# Editing a minibinder against RecX

The target is the regulatory protein RecX from a Dehalococcoidia bacterium.

Target sequence: MTQDDKAIQKALGRALNLISYRQRTESELRRRLSEKAAPDVVDVAVEQLKERGLIDDAKYAREWSDSRSRRSPRSSRMIVRELVNKGVSPHLAELSVEELDDDDTAHDAASRFAMRLADADYEQFHRRLWGHLQRRGYGAGVSRRVISRLWQQRQKDLTQ

Starting binder: DDDDDLDFLLLFASAIIKSGRLNRSMINAFKKYLSDDEELVKKVIKKVKKSGNSKAAKEIIELLEEILKEIKKKKKKK

Predicted structure:
């Protein structure tokens, strides 16, 4: 076993240890491995991990986007920004959200939150939902449409 | 399929045993990478059993044995 082979195995072991705690982007692993390994060793280790599916930024982005659109909705714009901050390429981040509809995900987020606002008047209802949607990255147009629709539905339900 | 693959898989198993954690991404990679190499799976099982019987080691062995079952099922359908 050469010195290069020993260095590559050490880098692989470290990367696998990091991955065992949670999935990582290529960028994060390159940064962490570069703390102790030379650039050419990091390149070989990263390529071996990619070949074996242990680094897969496209999968990372899809799983992140799925989580953010289903369980804890965020706007497409915020999801892309979060993914880029995690080290995913802008291209892969944009692909992960291309089939999302912000009006639909905002409606889901607002509907769940509105359950807490059963006794709110319109001003409190609007203010609370607006803040909730803003923190999740939704634009004013989307937010206004969704809040208005939910309020109208609540008034209809109360008169029936 | 060769000594480099065995060495990689043993590093993989060692990392899981050291951390005590086996996440879904690693499980999926194991399944994909080993899905059709019965002899490699058997070699890794043997080596992990020699390393001890920690909770993580037992979980790896269970995963590998399930992969082995799936390989044997595919062979019966041929």
């Amino acid at each position: 076993m050469t010195q290069d082979d020993k260095a590559i195995q050490k880098a692989l072991g470290r990367a696998l240890n990091l991955i065992s705690y949670r999935q990582r982007t290529e960028s994060e692993l390159r940064r962490r491995l570069s703390e102790k390994a030379a650039p050419d060793v990091v390149d070989v280790a990263v390529e071996q991990l990619k070949e074996r599916g242990l680094i897969d930024d496209a999968k990372y982005a899809r799983e992140w986007s799925d989580s953010r659109s289903r369980r804890s909705p965020r706007s497409s714009r915020m999801i892309v920004r979060e993914l880029v901050n995690k080290g995913v390429s802008p291209h892969l981040a944009e692909l992960s959200v291309e089939e999302l509809d912000d009006d639909d995900t905002a409606h889901d987020a607002a509907s769940r939150f509105a359950m807490r606002l059963a006794d709110a008047d319109y001003e409190q209802f609007h203010r609370r939902l607006w803040g909730h949607l803003q923190r999740r990255g939704y634009g004013a147009g989307v937010s206004r449409r969704v809040i208005s629709r939910l309020w109208q539905q609540r008034q209809k339900d109360l008169t029936q | 399929d060769d000594d480099d693959d065995l060495d990689f898989l043993l590093l993989f198993a060692s990392a899981i045993i050291k951390s005590g954690r086996l996440n879904r991404s690693m499980i999926n990679a194991f399944k994909k990478y080993l899905s059709d190499d019965e002899e490699l799976v058997k070699k890794v099982i043997k080596k992990v059993k020699k390393s001890g019987n920690s909770k993580a080691a037992k979980e790896i062995i269970e995963l590998l044995e399930e992969i082995l079952k799936e390989i044997k099922k595919k062979k019966k359908k041929k």

All structures and effects described here come from comparing computer predictions, not from measurements.

## Round 1: F8L, L11I and S19R

With F8L, L11I and S19R, predicted affinity goes down. In the starting binder, all three positions lie on helix 1. Phe8 rests against the target's Leu12, Leu16, Leu49, Arg52 and Leu54, Leu11 against its Gln9 and Leu12, and Ser19 hydrogen-bonds to its Ser20. The variant cannot be placed reliably, so its contacts are unknown. Shrinking Phe8 or crowding position 19 could be responsible. The starting design remains the running best.

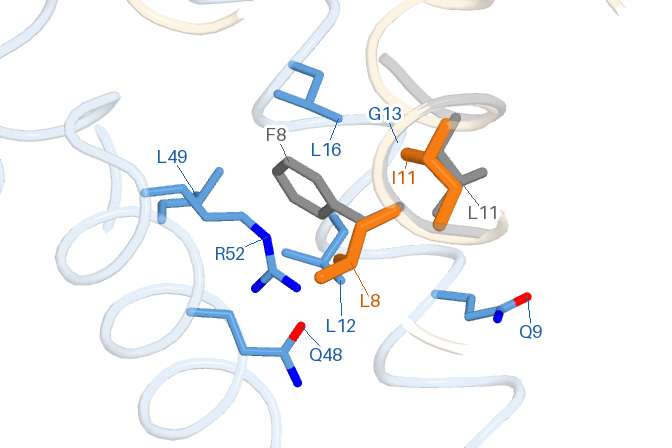
F8L and L11I are laid onto the earlier pose near target Leu12, Leu16 and Arg52, with old side chains gray, new ones orange and target residues blue. Each close-up shows one of several predicted models, with close polar atoms joined by dashes; the text goes by what most predictions agree on, which may be fewer bonds.

## Round 2: S19T

Here S19T is examined, and predicted binding is enhanced by it. The binder's Ser19 hydrogen-bonds to target Ser20 and touches Tyr21. Threonine keeps that bond while also packing against target Asn17 and Ser20, and binder Arg21 now reaches Ser20 too. The added methyl group probably improves the fit without sacrificing the hydroxyl. S19T is carried forward.

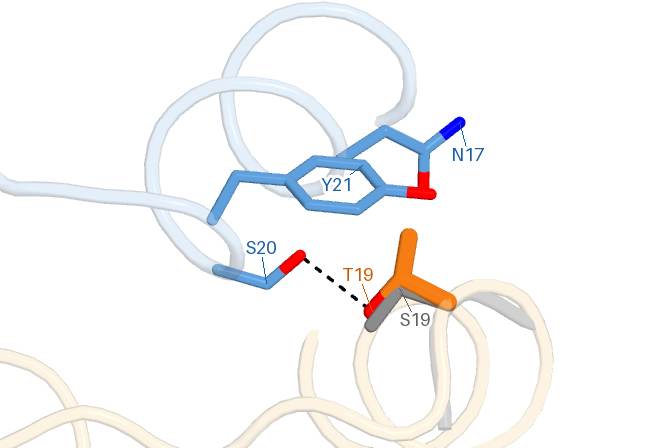
S19T is shown with target Asn17, Ser20 and Tyr21.

## Round 3: S25Q

Variant S25Q is predicted to bind about as well as the running best. On binder helix 2, Ser25 only grazes target Gln23 and Lys59. The longer glutamine lies against Gln23 and hydrogen-bonds to the backbone of target Leu54. A new hydrogen bond need not bring a net gain, since it replaces bonds to water. The edit is set aside.

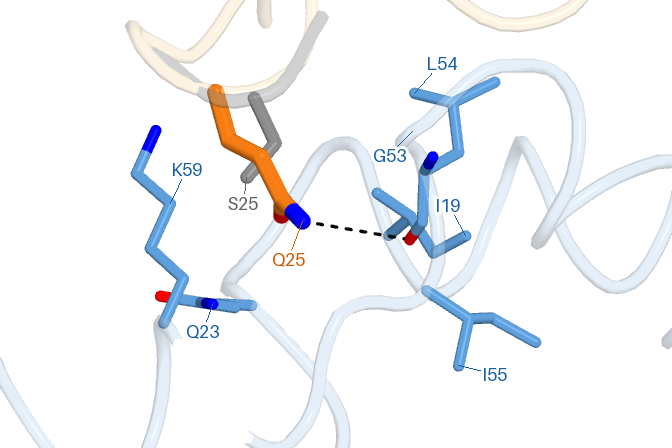
S25Q is shown with target Gln23, Leu54 and Lys59.

## Round 4: D7T, S25Q and N28E

If D7T, S25Q and N28E were made together, binding would be expected to improve. On binder helix 1, Thr7 settles against target Gln9, which aspartate hardly reached. On helix 2, Gln25 hydrogen-bonds to the backbone of target Gly53 and Leu54, and Glu28 turns a marginal contact with target Lys59 into a salt bridge. S25Q alone made little difference, so the gain presumably involves the other edits or the combination. All three are kept.

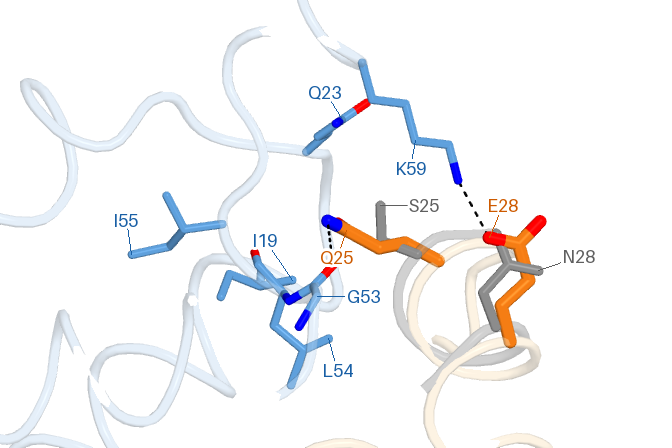
S25Q and N28E are shown with target Gly53, Leu54 and Lys59.

## Round 5: L11I and N23S

For predicted binding, L11I with N23S is inconsequential. Binder Ile11 meets target Gln9 and Leu12 just as leucine did. In the loop between binder helices 1 and 2, Ser23 preserves asparagine's hydrogen bond to the backbone of target Ile19 and also touches Ser20. Each replacement retains the essential chemistry, which may explain the tolerance. Neither is kept.

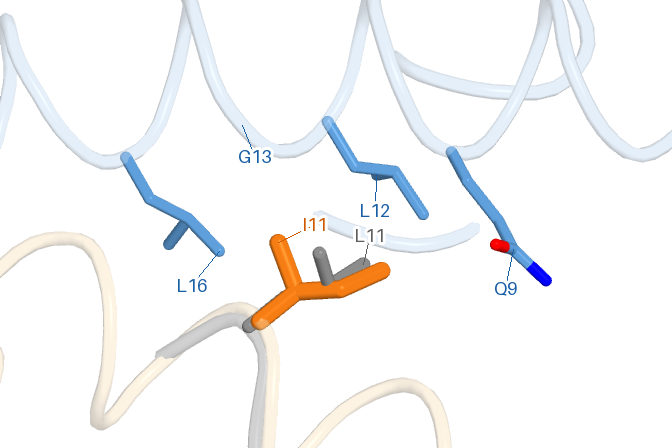
L11I is shown with target Gln9, Leu12 and Leu16.

## Round 6: Q25D

The computed verdict on Q25D is essentially unchanged binding. Binder Asp25 gives up glutamine's hydrogen bonds to the backbone of target Gly53 and Leu54. It forms a salt bridge with target Lys59, but also sits near the negatively charged Glu63. These gains and losses plausibly cancel. Gln25 stays.

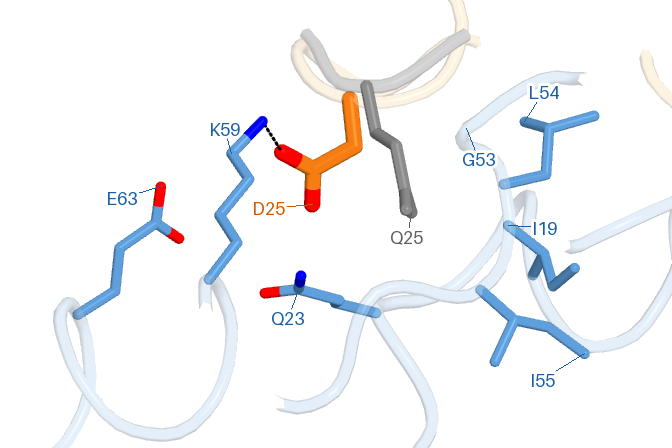
Q25D is shown with target Gly53, Leu54, Lys59 and Glu63.

## Round 7: T19S and M26Q

Predicted affinity falls with T19S and M26Q. Binder Ser19 still hydrogen-bonds to target Ser20, but the packing that threonine made against Asn17 and Ser20 disappears. On helix 2, Gln26 touches target Ile19 and Ser20 as methionine did, though with a more polar side chain. Undoing the favorable edit of round 2 could account for the decline, leaving the role of M26Q uncertain. Both are dropped.

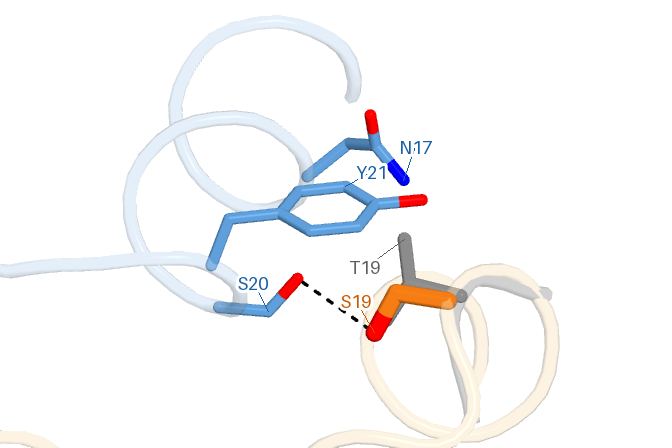
T19S is shown with target Asn17, Ser20 and Tyr21.

## Round 8: F8P, F12I and K32E

Here F8P, F12I and K32E are examined, and predicted binding is greatly diminished. In the running best, Phe8 and Phe12 cover target Leu16 and Leu54, while Lys32 on helix 2 has no consistent partner. No dependable arrangement emerges for the variant. Proline is a likely culprit, because it removes an aromatic ring and interrupts a helix's backbone hydrogen bonding, but its effect is not isolated. None is kept.

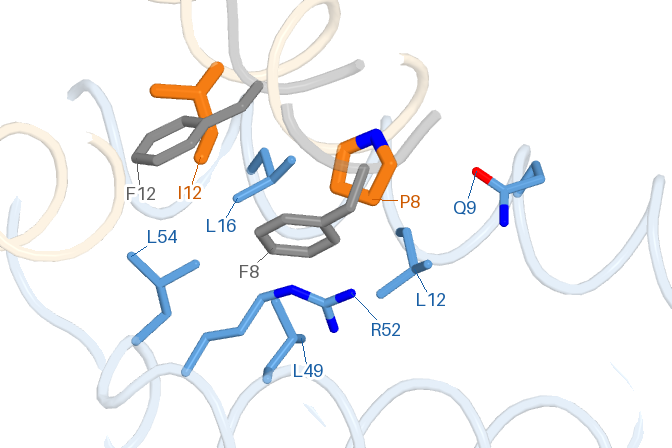
F8P and F12I are shown with target Leu12, Leu16, Arg52 and Leu54.

## Round 9: L11M, K18D and E28S

The variant with L11M, K18D and E28S behaves in the prediction as a badly compromised binder. Binder Met11 retains leucine's contacts with target Gln9 and Leu12. Asp18, on helix 1, merely brushes target Asn17, as lysine did. Ser28 loses the salt bridge to target Lys59, and binder Thr7 slips off Gln9. These losses may contribute, though they do not clearly explain so large a drop. The running best stands.

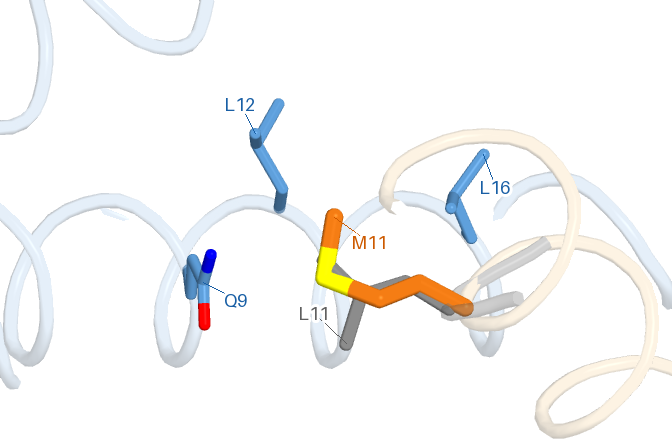
L11M is shown with target Gln9, Leu12 and Leu16.

## Round 10: F12L

If F12L were made, binding would be expected to improve. Binder Phe12 contacts target Leu16 and Leu54, whereas leucine reaches only Leu16. Binder Phe8 also loses touch with target Leu12 and Leu49, while binder Lys32 gains a hydrogen bond to the backbone of target Glu51. The contacts alone do not explain the gain, but a smaller hydrophobic side chain may let the helices settle more comfortably. F12L is carried forward.

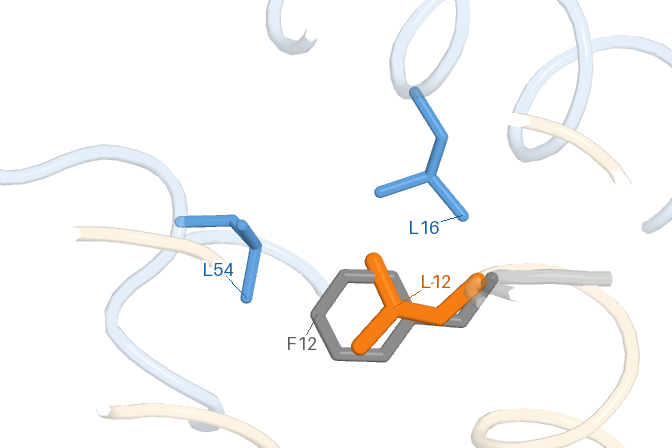
F12L is shown with target Leu16 and Leu54.

## Round 11: L11S and M26Q

For predicted binding, L11S with M26Q is very harmful. Binder Ser11 is too short to reproduce leucine's packing against target Gln9 and Leu12. Gln26 keeps contact with target Ser20 but loses Ile19. Elsewhere, binder Leu12 separates from target Leu16, and binder Arg24 loses a salt bridge to target Glu63. Making two hydrophobic positions polar probably loosens the interface, though the blame cannot be divided. Both edits are discarded.

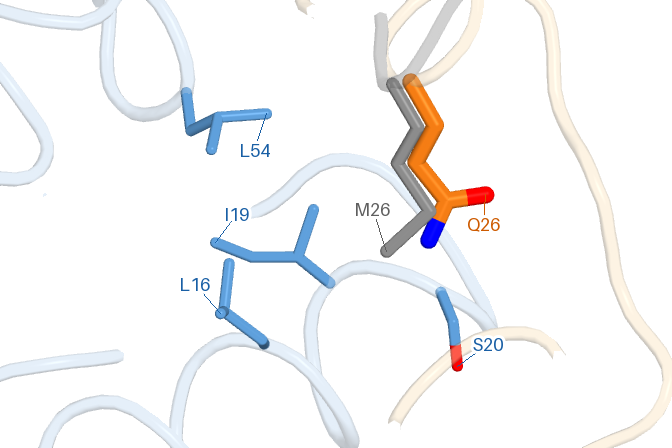
M26Q is shown with target Leu16, Ile19 and Ser20.

## Round 12: D4E

The computed verdict on D4E is little change in binding. Near the start of binder helix 1, Asp4 scarcely reaches target Arg52, and glutamate does no better despite its extra length. The charge is the same and no real contact forms, which fits the outcome. Asp4 stays.

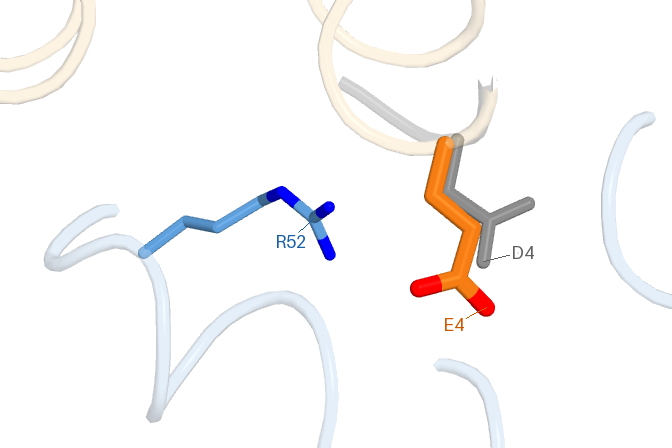
D4E is shown with target Arg52.

## Round 13: R21N and Y33E

Predicted affinity rises with R21N and Y33E. In the binder loop, Asn21 maintains arginine's contacts with target Ser20 and Tyr21. On helix 2, Glu33 lies against target Arg52 as tyrosine did and adds a salt bridge to it, while binder Met26 loses contact with target Ile19. The new charge pair is an attractive explanation, but neither edit is tested alone. Both enter the running best.

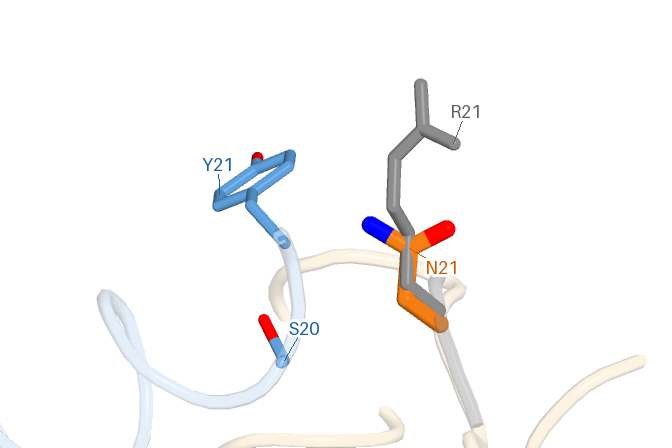
R21N is shown with target Ser20 and Tyr21.

## Round 14: N23A

Here N23A is examined, and predicted binding is sharply diminished by it. The binder's Asn23 hydrogen-bonds to the backbone of target Ile19 and Ser20. Alanine touches Ser20 but has no side-chain group that can make such bonds. Serine kept a backbone bond and was tolerated in round 5, so hydrogen bonding appears to be what this loop position needs. Asn23 is retained.

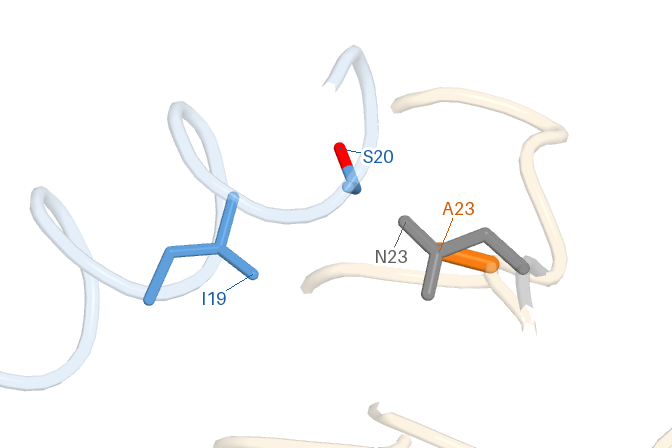
N23A is shown with target Ile19 and Ser20.

## Round 15: R24E

Variant R24E is modelled as roughly equivalent to the running best. On binder helix 2, Arg24 forms a salt bridge with target Glu63 but lies close to the positively charged Lys59. Glutamate makes no lasting contact with the target. Removing an attraction and a repulsion together may leave little net effect. The edit is not adopted.

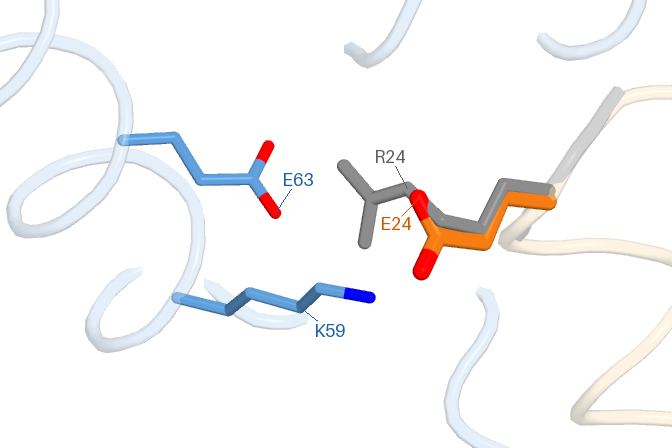
R24E is shown with target Lys59 and Glu63.

## Round 16: Q25S

If Q25S were made, predicted binding would be largely untouched. Binder Ser25 loses the hydrogen bonds to the backbone of target Gly53 and Leu54, and only skims Ile19 and Leu54. Together with rounds 3 and 6, this suggests that glutamine's bonds contribute little overall. Gln25 remains.

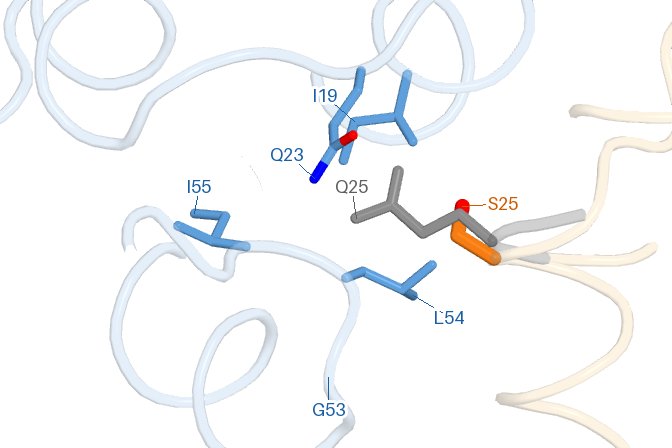
Q25S is shown with target Ile19, Gly53 and Leu54.

## Round 17: L12R

For predicted binding, L12R is severely harmful. Binder Leu12 sits against target Leu16, and with arginine in its place the prediction finds no convincing way to dock the binder. Burying a charge on this hydrophobic surface is probably costly, and the target's Arg52 may add repulsion. Leu12 is retained.

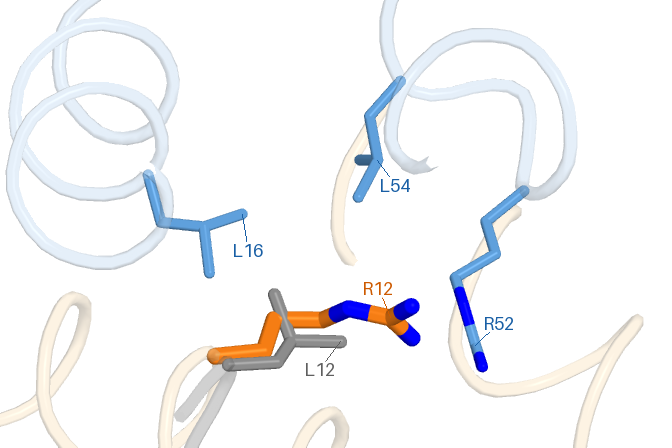
L12R is shown with target Leu16, Arg52 and Leu54.

## Round 18: R24T

The computed verdict on R24T is nearly unchanged binding. Binder Thr24 has no persistent target partner, giving up both arginine's salt bridge with Glu63 and its unfavorable approach to Lys59. Positive, negative and neutral side chains all fare similarly here, so the position seems to matter little. Arg24 stays.

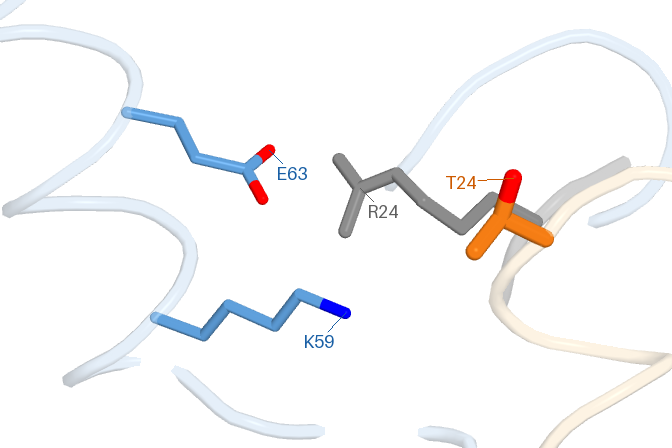
R24T is shown with target Lys59 and Glu63.

## Round 19: L11H, A29H and E33Q

With L11H, A29H and E33Q, predicted affinity declines. Binder His11 hydrogen-bonds to target Gln9 but loses leucine's contact with Leu12. On helix 2, His29 keeps alanine's contact with target Leu54 and adds a hydrogen bond to the backbone of Arg52. Gln33 loses the salt bridge to Arg52, and binder Lys32 loses its bond to target Glu51. The new contacts apparently fail to offset the losses, though no single edit can be blamed. None is kept.

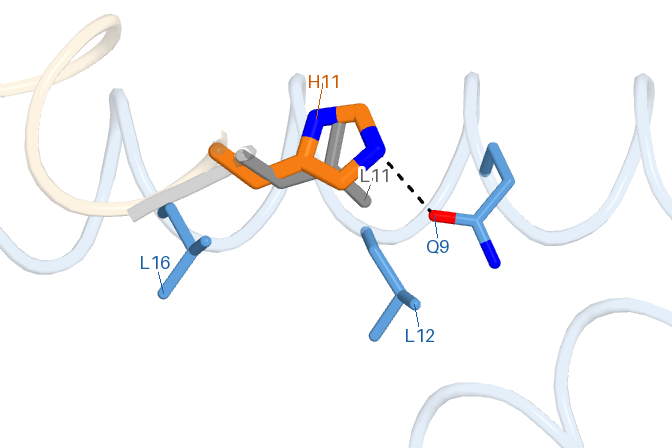
L11H is shown with target Gln9, Leu12 and Leu16.

## The resulting design

The overall best is the design from round 13, carrying D7T, F12L, S19T, R21N, S25Q, N28E and Y33E. It is predicted to bind far better than the start, and its interface is modelled with confidence.

Final binder: DDDDDLTFLLLLASAIIKTGNLNRQMIEAFKKELSDDEELVKKVIKKVKKSGNSKAAKEIIELLEEILKEIKKKKKKK

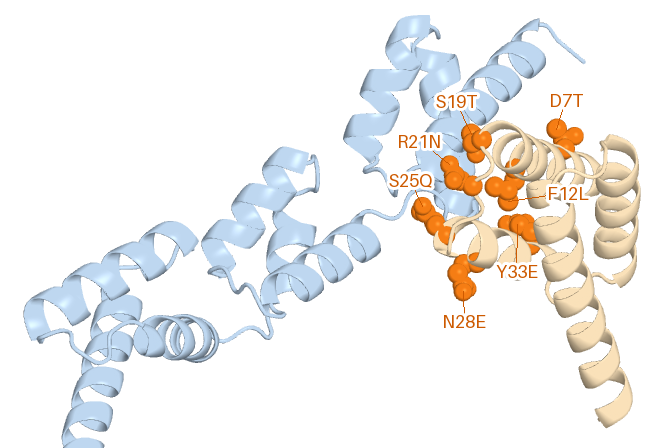
The final complex is shown with the target pale blue, the binder pale orange and the side chains that differ from the start as orange spheres.

## What this target wants from a binder

The predictions favor hydrophobic side chains on binder helix 1, facing target Leu12, Leu16 and Leu54. Phe8 covers much of this surface, although it is never changed alone. Position 11 suits leucine or isoleucine, and position 12 prefers leucine to phenylalanine.

Around target Ile19, Ser20 and Tyr21, they favor compact polar groups: threonine at binder position 19, and a hydrogen-bond donor such as asparagine or serine at 23.

Acidic binder residues at 5 and 33 complement target Arg52, though the support for Glu33 comes only from combined edits. The case for Glu28 is weaker, since its salt bridge to target Lys59 is absent from the final model. Binder positions 4, 24 and 25 tolerate the substitutions tried.

The predictions argue most clearly against arginine at binder position 12 and alanine at 23. With less certainty, they also disfavor proline at 8 and polar replacements for Leu11 or Met26.